A minibinder for a type I restriction-modification specificity protein

Our target is a type I restriction modification DNA specificity domain-containing protein from the Terrabacteria group, possibly just one domain of it: MSLNSALSWEQRKVSELFRVTRGYVLAATQTETTKTDEKPYPVYSSQTKDKGLMGYYKDYLYEDAITWTTDGANAGTVNYRAGKFYCTNVCGVLLSNEVKANQMIAEALNSVAKGYVSYVGNPKLMNNVMADIVIQIPTQAEEREQLSSFFAKLDNLITLHQCKFQIVSKQRKARLRRRAFEFTVIFALIVL

Our starting binder has 63 residues: MTKEEKKEAYKELFKDLYELAKEFVKEMAKRLTPEQRKKLEKADKEEFKGMYTEVVEEDEKNE

Predicted structure:
Amino acid sequence: MSLNSALSWEQRKVSELFRVTRGYVLAATQTETTKTDEKPYPVYSSQTKDKGLMGYYKDYLYEDAITWTTDGANAGTVNYRAGKFYCTNVCGVLLSNEVKANQMIAEALNSVAKGYVSYVGNPKLMNNVMADIVIQIPTQAEEREQLSSFFAKLDNLITLHQCKFQIVSKQRKARLRRRAFEFTVIFALIVL
Amino acid sequence: MTKEEKKEAYKELFKDLYELAKEFVKEMAKRLTPEQRKKLEKADKEEFKGMYTEVVEEDEKNE
């Protein structure tokens, strides 16, 4: 019995795993800059700051889903959105279907999506192009959940140690996180 | 922090990373064969030793 039988990976198209949709038009003037009881739901758009957070709104469109920026300078930026949220029509949305959307999948997509952006005119990553992107994921749902939980714990642990000691190179925090993450992922893939 | 204190901080970090990686593999490997378990014990020590040394050495160059 090979190591791969304990943690099997497969290449899957986005369209095989998720329902591909998009946000709806909403002007920034309809949002508040701060969260209130009347407007509790974050609204995401194509802004560079705060991972695209535009403001807060009274309604939501989706819950626990992946968004990507379809148009503009930030086209191909992929984020996981926990909880109930709204997003504008410059966001594509991947809704859970065969596979549950989570942080791990969003990171995997974010690492490759920019390479699929069309730069003919305004930069674009259209729904049909996103739908055909291939990613590698564990075959079993339980394995995907465990891996997503592991990566969340890893990120939290690295951040905690950086904060706790404060003098572990502030300039190298992102590099330390990436290297530690890469070694841990390679370790898991090689052994399992 | 002194160089010695920094090295101890990194050692603590990678000790915790090592334990997290072991926990992850045990959760994923509900039905590991004896060969897979043996490979896990060998590989995890070598990988984390290498990572610890590399990170400490690189950080010292950038001071």

The site is mostly helical. The target offers a hydrophobic surface that includes Leu147, Phe150, Leu157, Phe165, Leu176, Phe183 and Phe187, along with positive charges at Lys164, Arg172, Arg175 and Arg179. The binder lays two helices against it. All the structures and changes in binding we discuss are computed, with no measurement behind them. Mutations are always in the binder, and each variant is built on and compared with the best design so far, the incumbent.

Variant 1. We begin with arginine 31 to glycine and leucine 40 to alanine. Arg31, in the connecting loop, has no lasting contact, while Leu40, in the second helix, rests on the target's Phe187 and Val191. The pair comes out ahead in the prediction and becomes the incumbent. Ala40 keeps only Phe187, the binder shifts, and its Glu47 gains a salt bridge to target Arg179. A looser loop or a smaller side chain may allow this resettling.

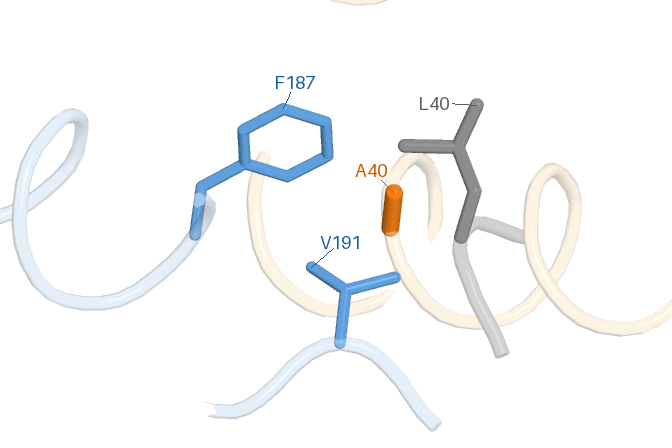
Leucine 40 to alanine, with the old side chain gray, the new one orange, and target Phe187 and Val191 blue. These views use one predicted model apiece and draw its polar contacts as dashes; the text counts only contacts that most of the models share.

Variant 2. Next is glutamate 47 to threonine, in the second helix. Besides pairing with target Arg179, Glu47 leans on Phe183. This variant is expected to be a much stronger binder, and we carry it forward. Thr47 lies against both target residues without the salt bridge, and the binder's Ala21 and Phe24 now reach Phe183 too. Plausibly, a short, neutral side chain lets both helices close around that ring.

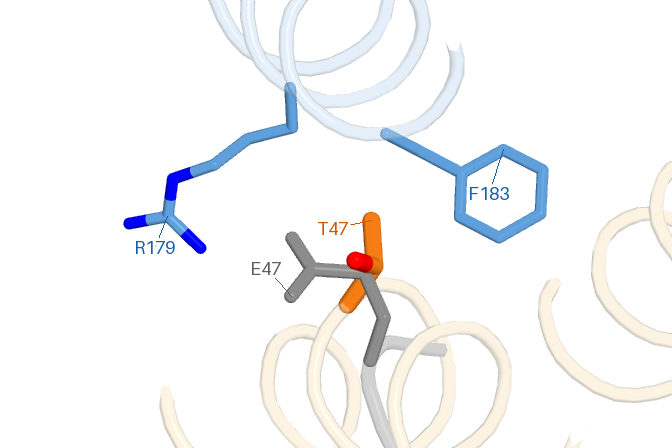
Glutamate 47 to threonine, beside target Arg179 and Phe183.

Variant 3. Here we have phenylalanine 24 to leucine and alanine 43 to leucine. From the first helix, Phe24 meets target Leu147, Phe150, Phe183, Thr184 and Phe187; from the second, Ala43 meets Phe183. The prediction puts the pair far behind, and no reliable complex emerges. Crowding near Phe183 is possible, but this variant cannot separate the two mutations.

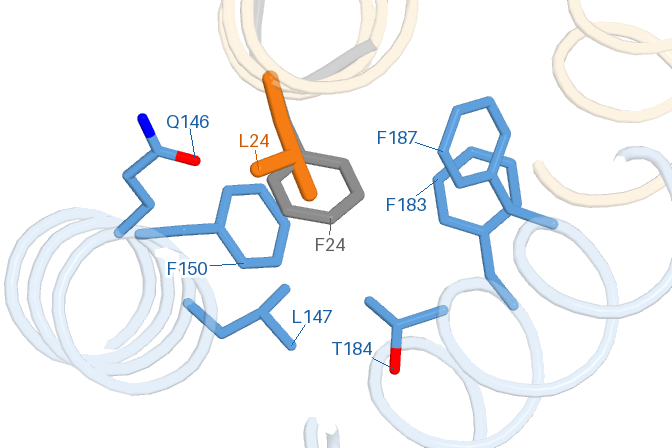
Phenylalanine 24 to leucine, among target Leu147, Phe150, Phe183 and Phe187.

Variant 4. Consider aspartate 16 to glutamate with methionine 51 to serine. In the first helix, Asp16 touches target Leu157 and hydrogen-bonds to His161; in the second, Met51 lies along target Arg175, Leu176 and Arg179. Together they are predicted to be very harmful. The binder cannot be placed with confidence, so a disturbed hydrogen bond and lost hydrophobic bulk remain guesses.

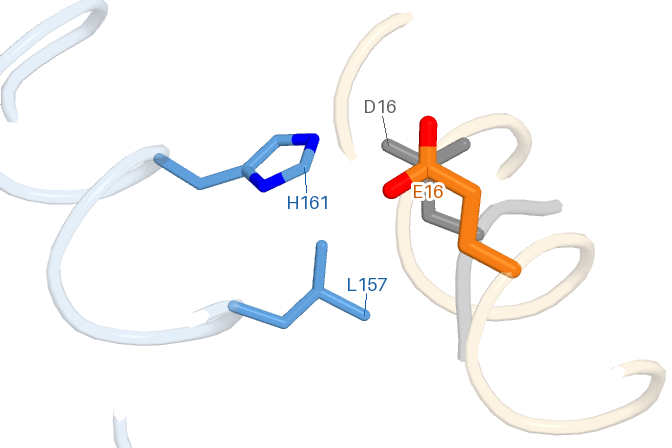
Aspartate 16 to glutamate, near target Leu157 and His161.

Variant 5. Now take glutamate 27 to isoleucine and valine 55 to leucine. Glu27, late in the first helix, grazes target Gln146 and Lys153, and Val55, in the second, sits against target Arg172. A much weaker binder is expected. There is no trustworthy arrangement of the chains, so contacts cannot tell us why.

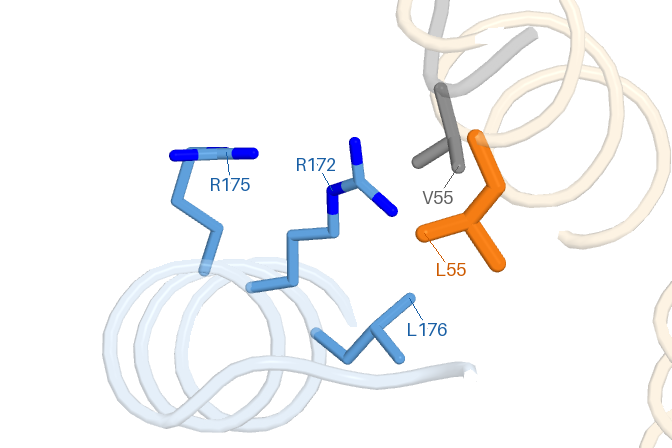
Valine 55 to leucine, with target Arg172, Arg175 and Leu176.

Variant 6. Two mutations share the second helix: alanine 40 to lysine and glutamate 54 to leucine. Ala40 touches target Phe187, and Glu54 forms a salt bridge with target Arg179. This variant comes out far behind in the prediction, with its placement uncertain. Both mutations make the binder more positive, which may suit an arginine-rich site poorly.

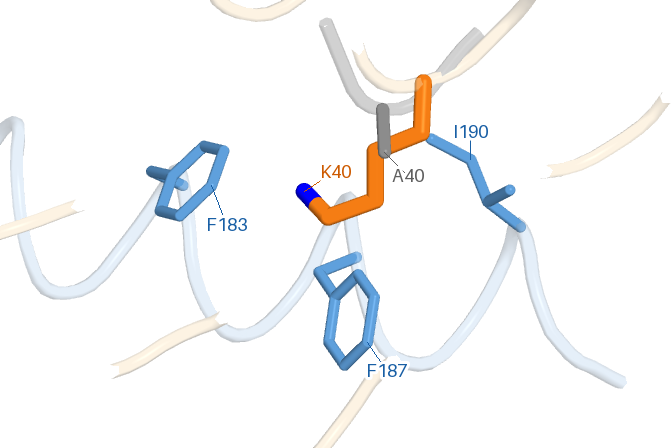
Alanine 40 to lysine, overlaid on the earlier design's pose, with target Phe183, Phe187 and Ile190.

Variant 7. We turn to leucine 13 to asparagine, in the first helix, where Leu13 nestles against target His161 and Ile167. The mutation is predicted to be severely harmful. No dependable structure results, but a polar amide is probably a poor substitute for leucine's hydrophobic surface here.

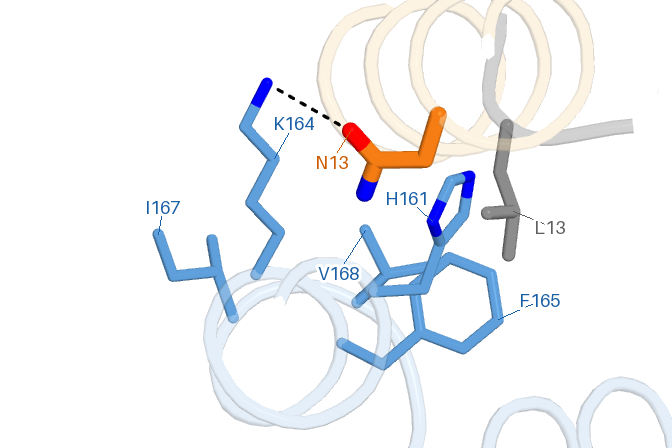
Leucine 13 to asparagine, near target His161, Phe165 and Ile167.

Variant 8. One position along is phenylalanine 14 to tryptophan. Phe14 rests on target Leu176. Binding is expected to be far weaker. Trp14 finds no stable partner, and the binder's Leu17 loses target Leu154 and Leu176 while gaining Leu157. The larger ring seems not to fit, and a new salt bridge from binder Glu23 to target Lys153 does not compensate.

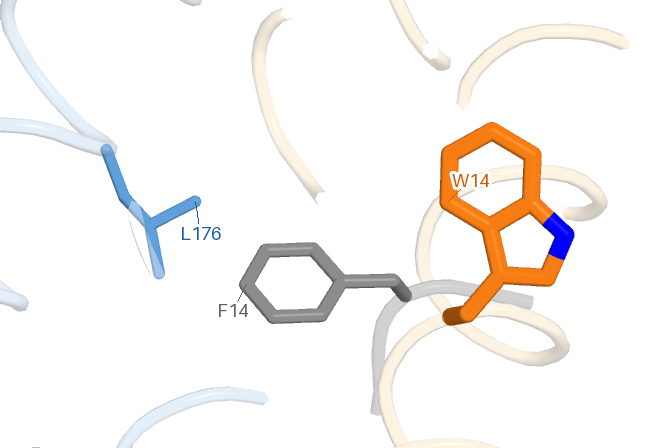
Phenylalanine 14 to tryptophan, with target Leu176.

Variant 9. This one combines alanine 9 to valine and phenylalanine 48 to leucine. Ala9, in the first helix, faces target Phe165 and Ile167; Phe48, in the second, covers target Ala180 and Phe183. In the prediction it falls far behind, and its position on the target is unresolved. Extra bulk at 9, the missing ring at 48, or both could be responsible.

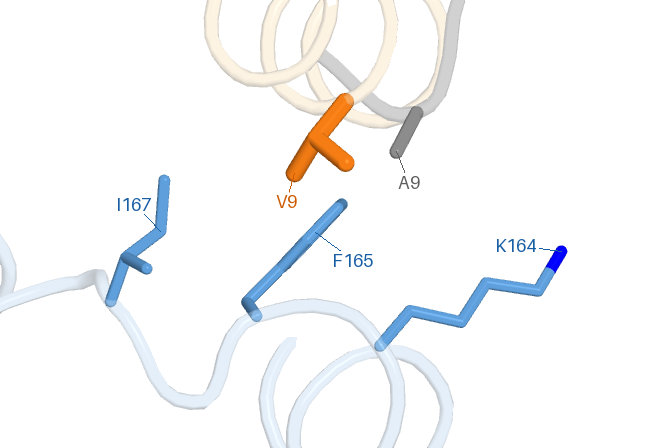
Alanine 9 to valine, beside target Lys164, Phe165 and Ile167.

Variant 10. Phenylalanine 24 to leucine returns, now with alanine 29 to glycine. Phe24 fills the target patch around Phe150 and Phe187, while Ala29, in the loop, brushes target Leu7, Phe187 and Val191. The combination is predicted to be helpful and becomes the incumbent. Leu24 retains target Leu147, Phe150 and Phe187, and Gly29 makes no lasting contact. Nearby, binder Ala21 gains Phe150 and Met28 gains Leu147, suggesting a snugger first helix. Leucine is thus acceptable at 24 in this setting, which casts suspicion on Leu43 in variant 3.

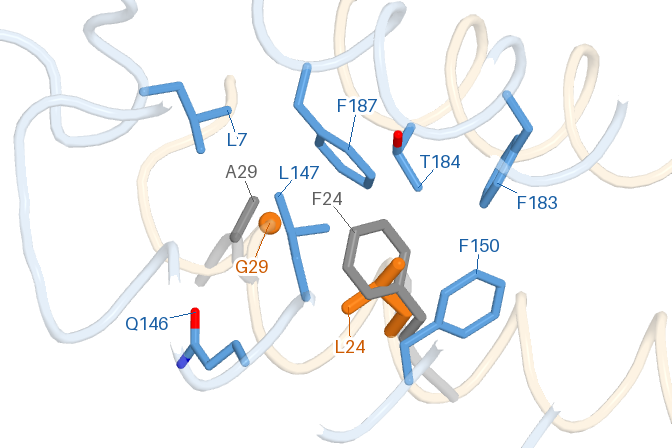
Phenylalanine 24 to leucine and alanine 29 to glycine, with target Leu7, Leu147, Phe150 and Phe187.

Variant 11. Next comes alanine 9 to isoleucine, where Ala9 still faces target Phe165 and Ile167. It comes out behind in the prediction. Ile9 keeps both partners, but binder Glu12 loses its salt bridge to target Lys164, and binder Leu13 loses Ile167. The branched side chain may wedge this end of the helix away.

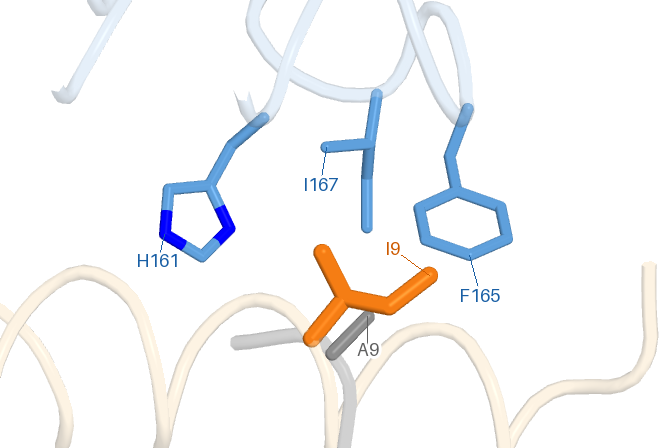
Alanine 9 to isoleucine, near target His161, Phe165 and Ile167.

Variant 12. We pair leucine 24 to phenylalanine with alanine 40 to lysine. Leu24 contacts target Leu147, Phe150 and Phe187, and Ala40 now just skims target Phe183 and Ile190. The result is expected to be a much weaker binder. Phe24 trades Phe187 for Phe183 and Thr184, Lys40 lies on Phe183 and Phe187, and the recent gains of binder Ala21 and Met28 vanish. Both variants with Lys40 fare badly, perhaps because charge is unwelcome among these rings, though neither isolates it.

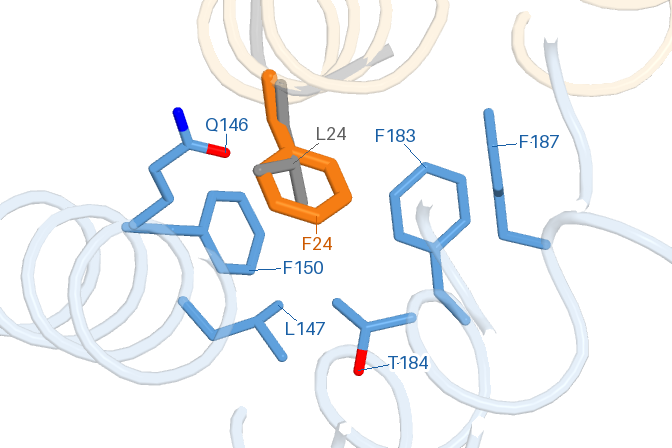
Leucine 24 to phenylalanine, among target Leu147, Phe150, Phe183, Thr184 and Phe187.

Variant 13. Tyrosine 10 to threonine and aspartate 59 to alanine alter opposite ends of the chain. Tyr10 lies against target Ile167 and Arg172, hydrogen-bonding to the arginine, which also pairs with Asp59. The predicted harm is large. Thr10 scarcely reaches Ile167, Ala59 has no steady partner, and binder Glu58 loses its own bridge to Arg172. The pair appears to dismantle a network around that arginine.

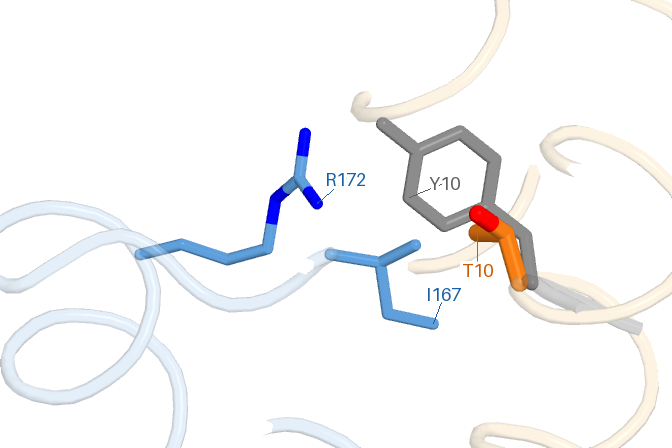
Tyrosine 10 to threonine, beside target Ile167 and Arg172.

Variant 14. Now consider leucine 24 to alanine and glutamate 58 to lysine. Leu24 occupies its hydrophobic patch, and Glu58, in the second helix, bridges target Arg172 and Arg175. The prediction leaves this variant far behind. Ala24 reaches only target Phe150, and Lys58 merely grazes Arg175. Lost packing and charge repulsion may both contribute.

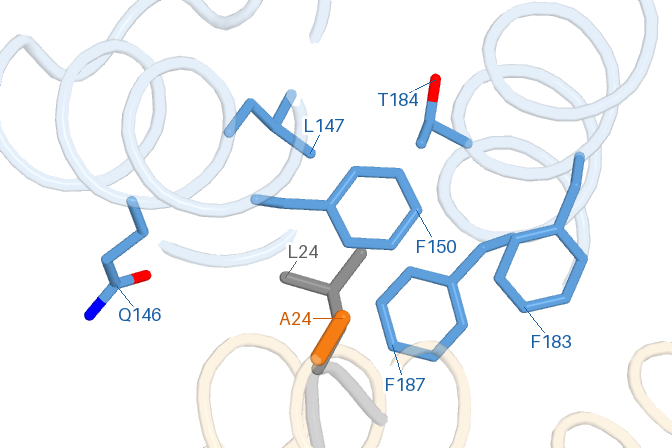
Leucine 24 to alanine, with target Leu147, Phe150 and Phe187.

Variant 15. Glutamate 58 to histidine changes only that partner of target Arg172 and Arg175. It is expected to give a weaker binder. His58 forms neither salt bridge and hardly meets Arg175. Taken with the lysine variant, this suggests that negative charge matters here.

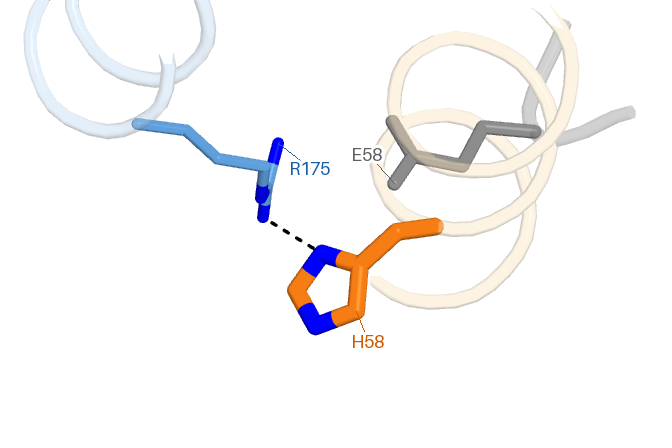
Glutamate 58 to histidine, with the old binder overlaid on the new pose, beside target Arg175.

Variant 16. In the middle of the first helix we have leucine 17 to phenylalanine. Leu17 sits among target Leu154, Leu157 and Leu176. The mutation is predicted to be very harmful. Phe17 exchanges Leu157 for Ala180, while binder Leu20 loses Leu157, Ala21 loses Phe150, and Gln36 loses a hydrogen bond to the backbone of target Ile190. The ring probably displaces its neighbours.

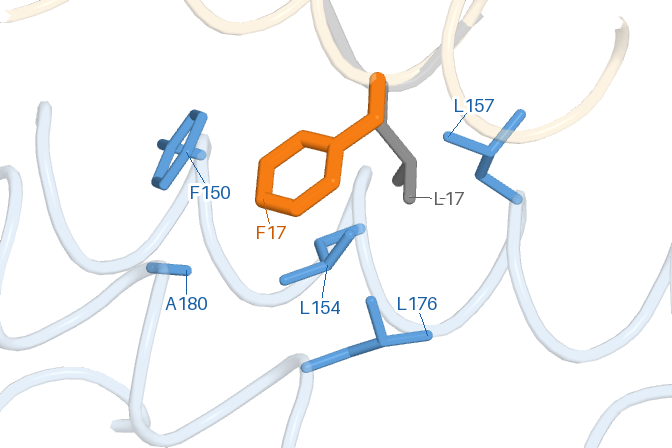
Leucine 17 to phenylalanine, among target Phe150, Leu154, Leu157, Leu176 and Ala180.

The best design overall is variant 10, which comes out far ahead of the start in the prediction and has a confidently modelled interface. It carries phenylalanine 24 to leucine, alanine 29 to glycine, arginine 31 to glycine, leucine 40 to alanine and glutamate 47 to threonine.

Here is its sequence: MTKEEKKEAYKELFKDLYELAKELVKEMGKGLTPEQRKKAEKADKETFKGMYTEVVEEDEKNE

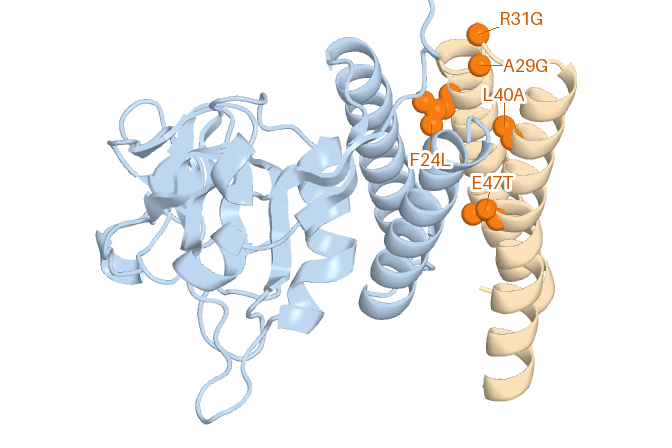
The whole final complex, with the target pale blue, the binder pale orange, and side chains that differ from the start as orange spheres.

So what does this target want? The predictions favor a closely fitted hydrophobic face on the binder's first helix, built from Leu13, Phe14, Leu17, Leu20, Leu24 and Met28, with a small alanine at 9. Single mutations argue against larger side chains at 9, 14 and 17, and against a polar one at 13.

Around the target's Phe183 and Phe187, the predictions favor compact, uncharged binder residues. Thr47 is the clearest case, even at the cost of a salt bridge. Support for Ala40, Ala43 and the loop glycines comes only from paired mutations, as does support for the hydrophobic Phe48 and Met51.

Facing the target's arginines, the predictions favor keeping binder Glu58, and probably Glu54, Asp59 and the hydrogen-bonding Tyr10. Removing or reversing those charges is expected to weaken binding.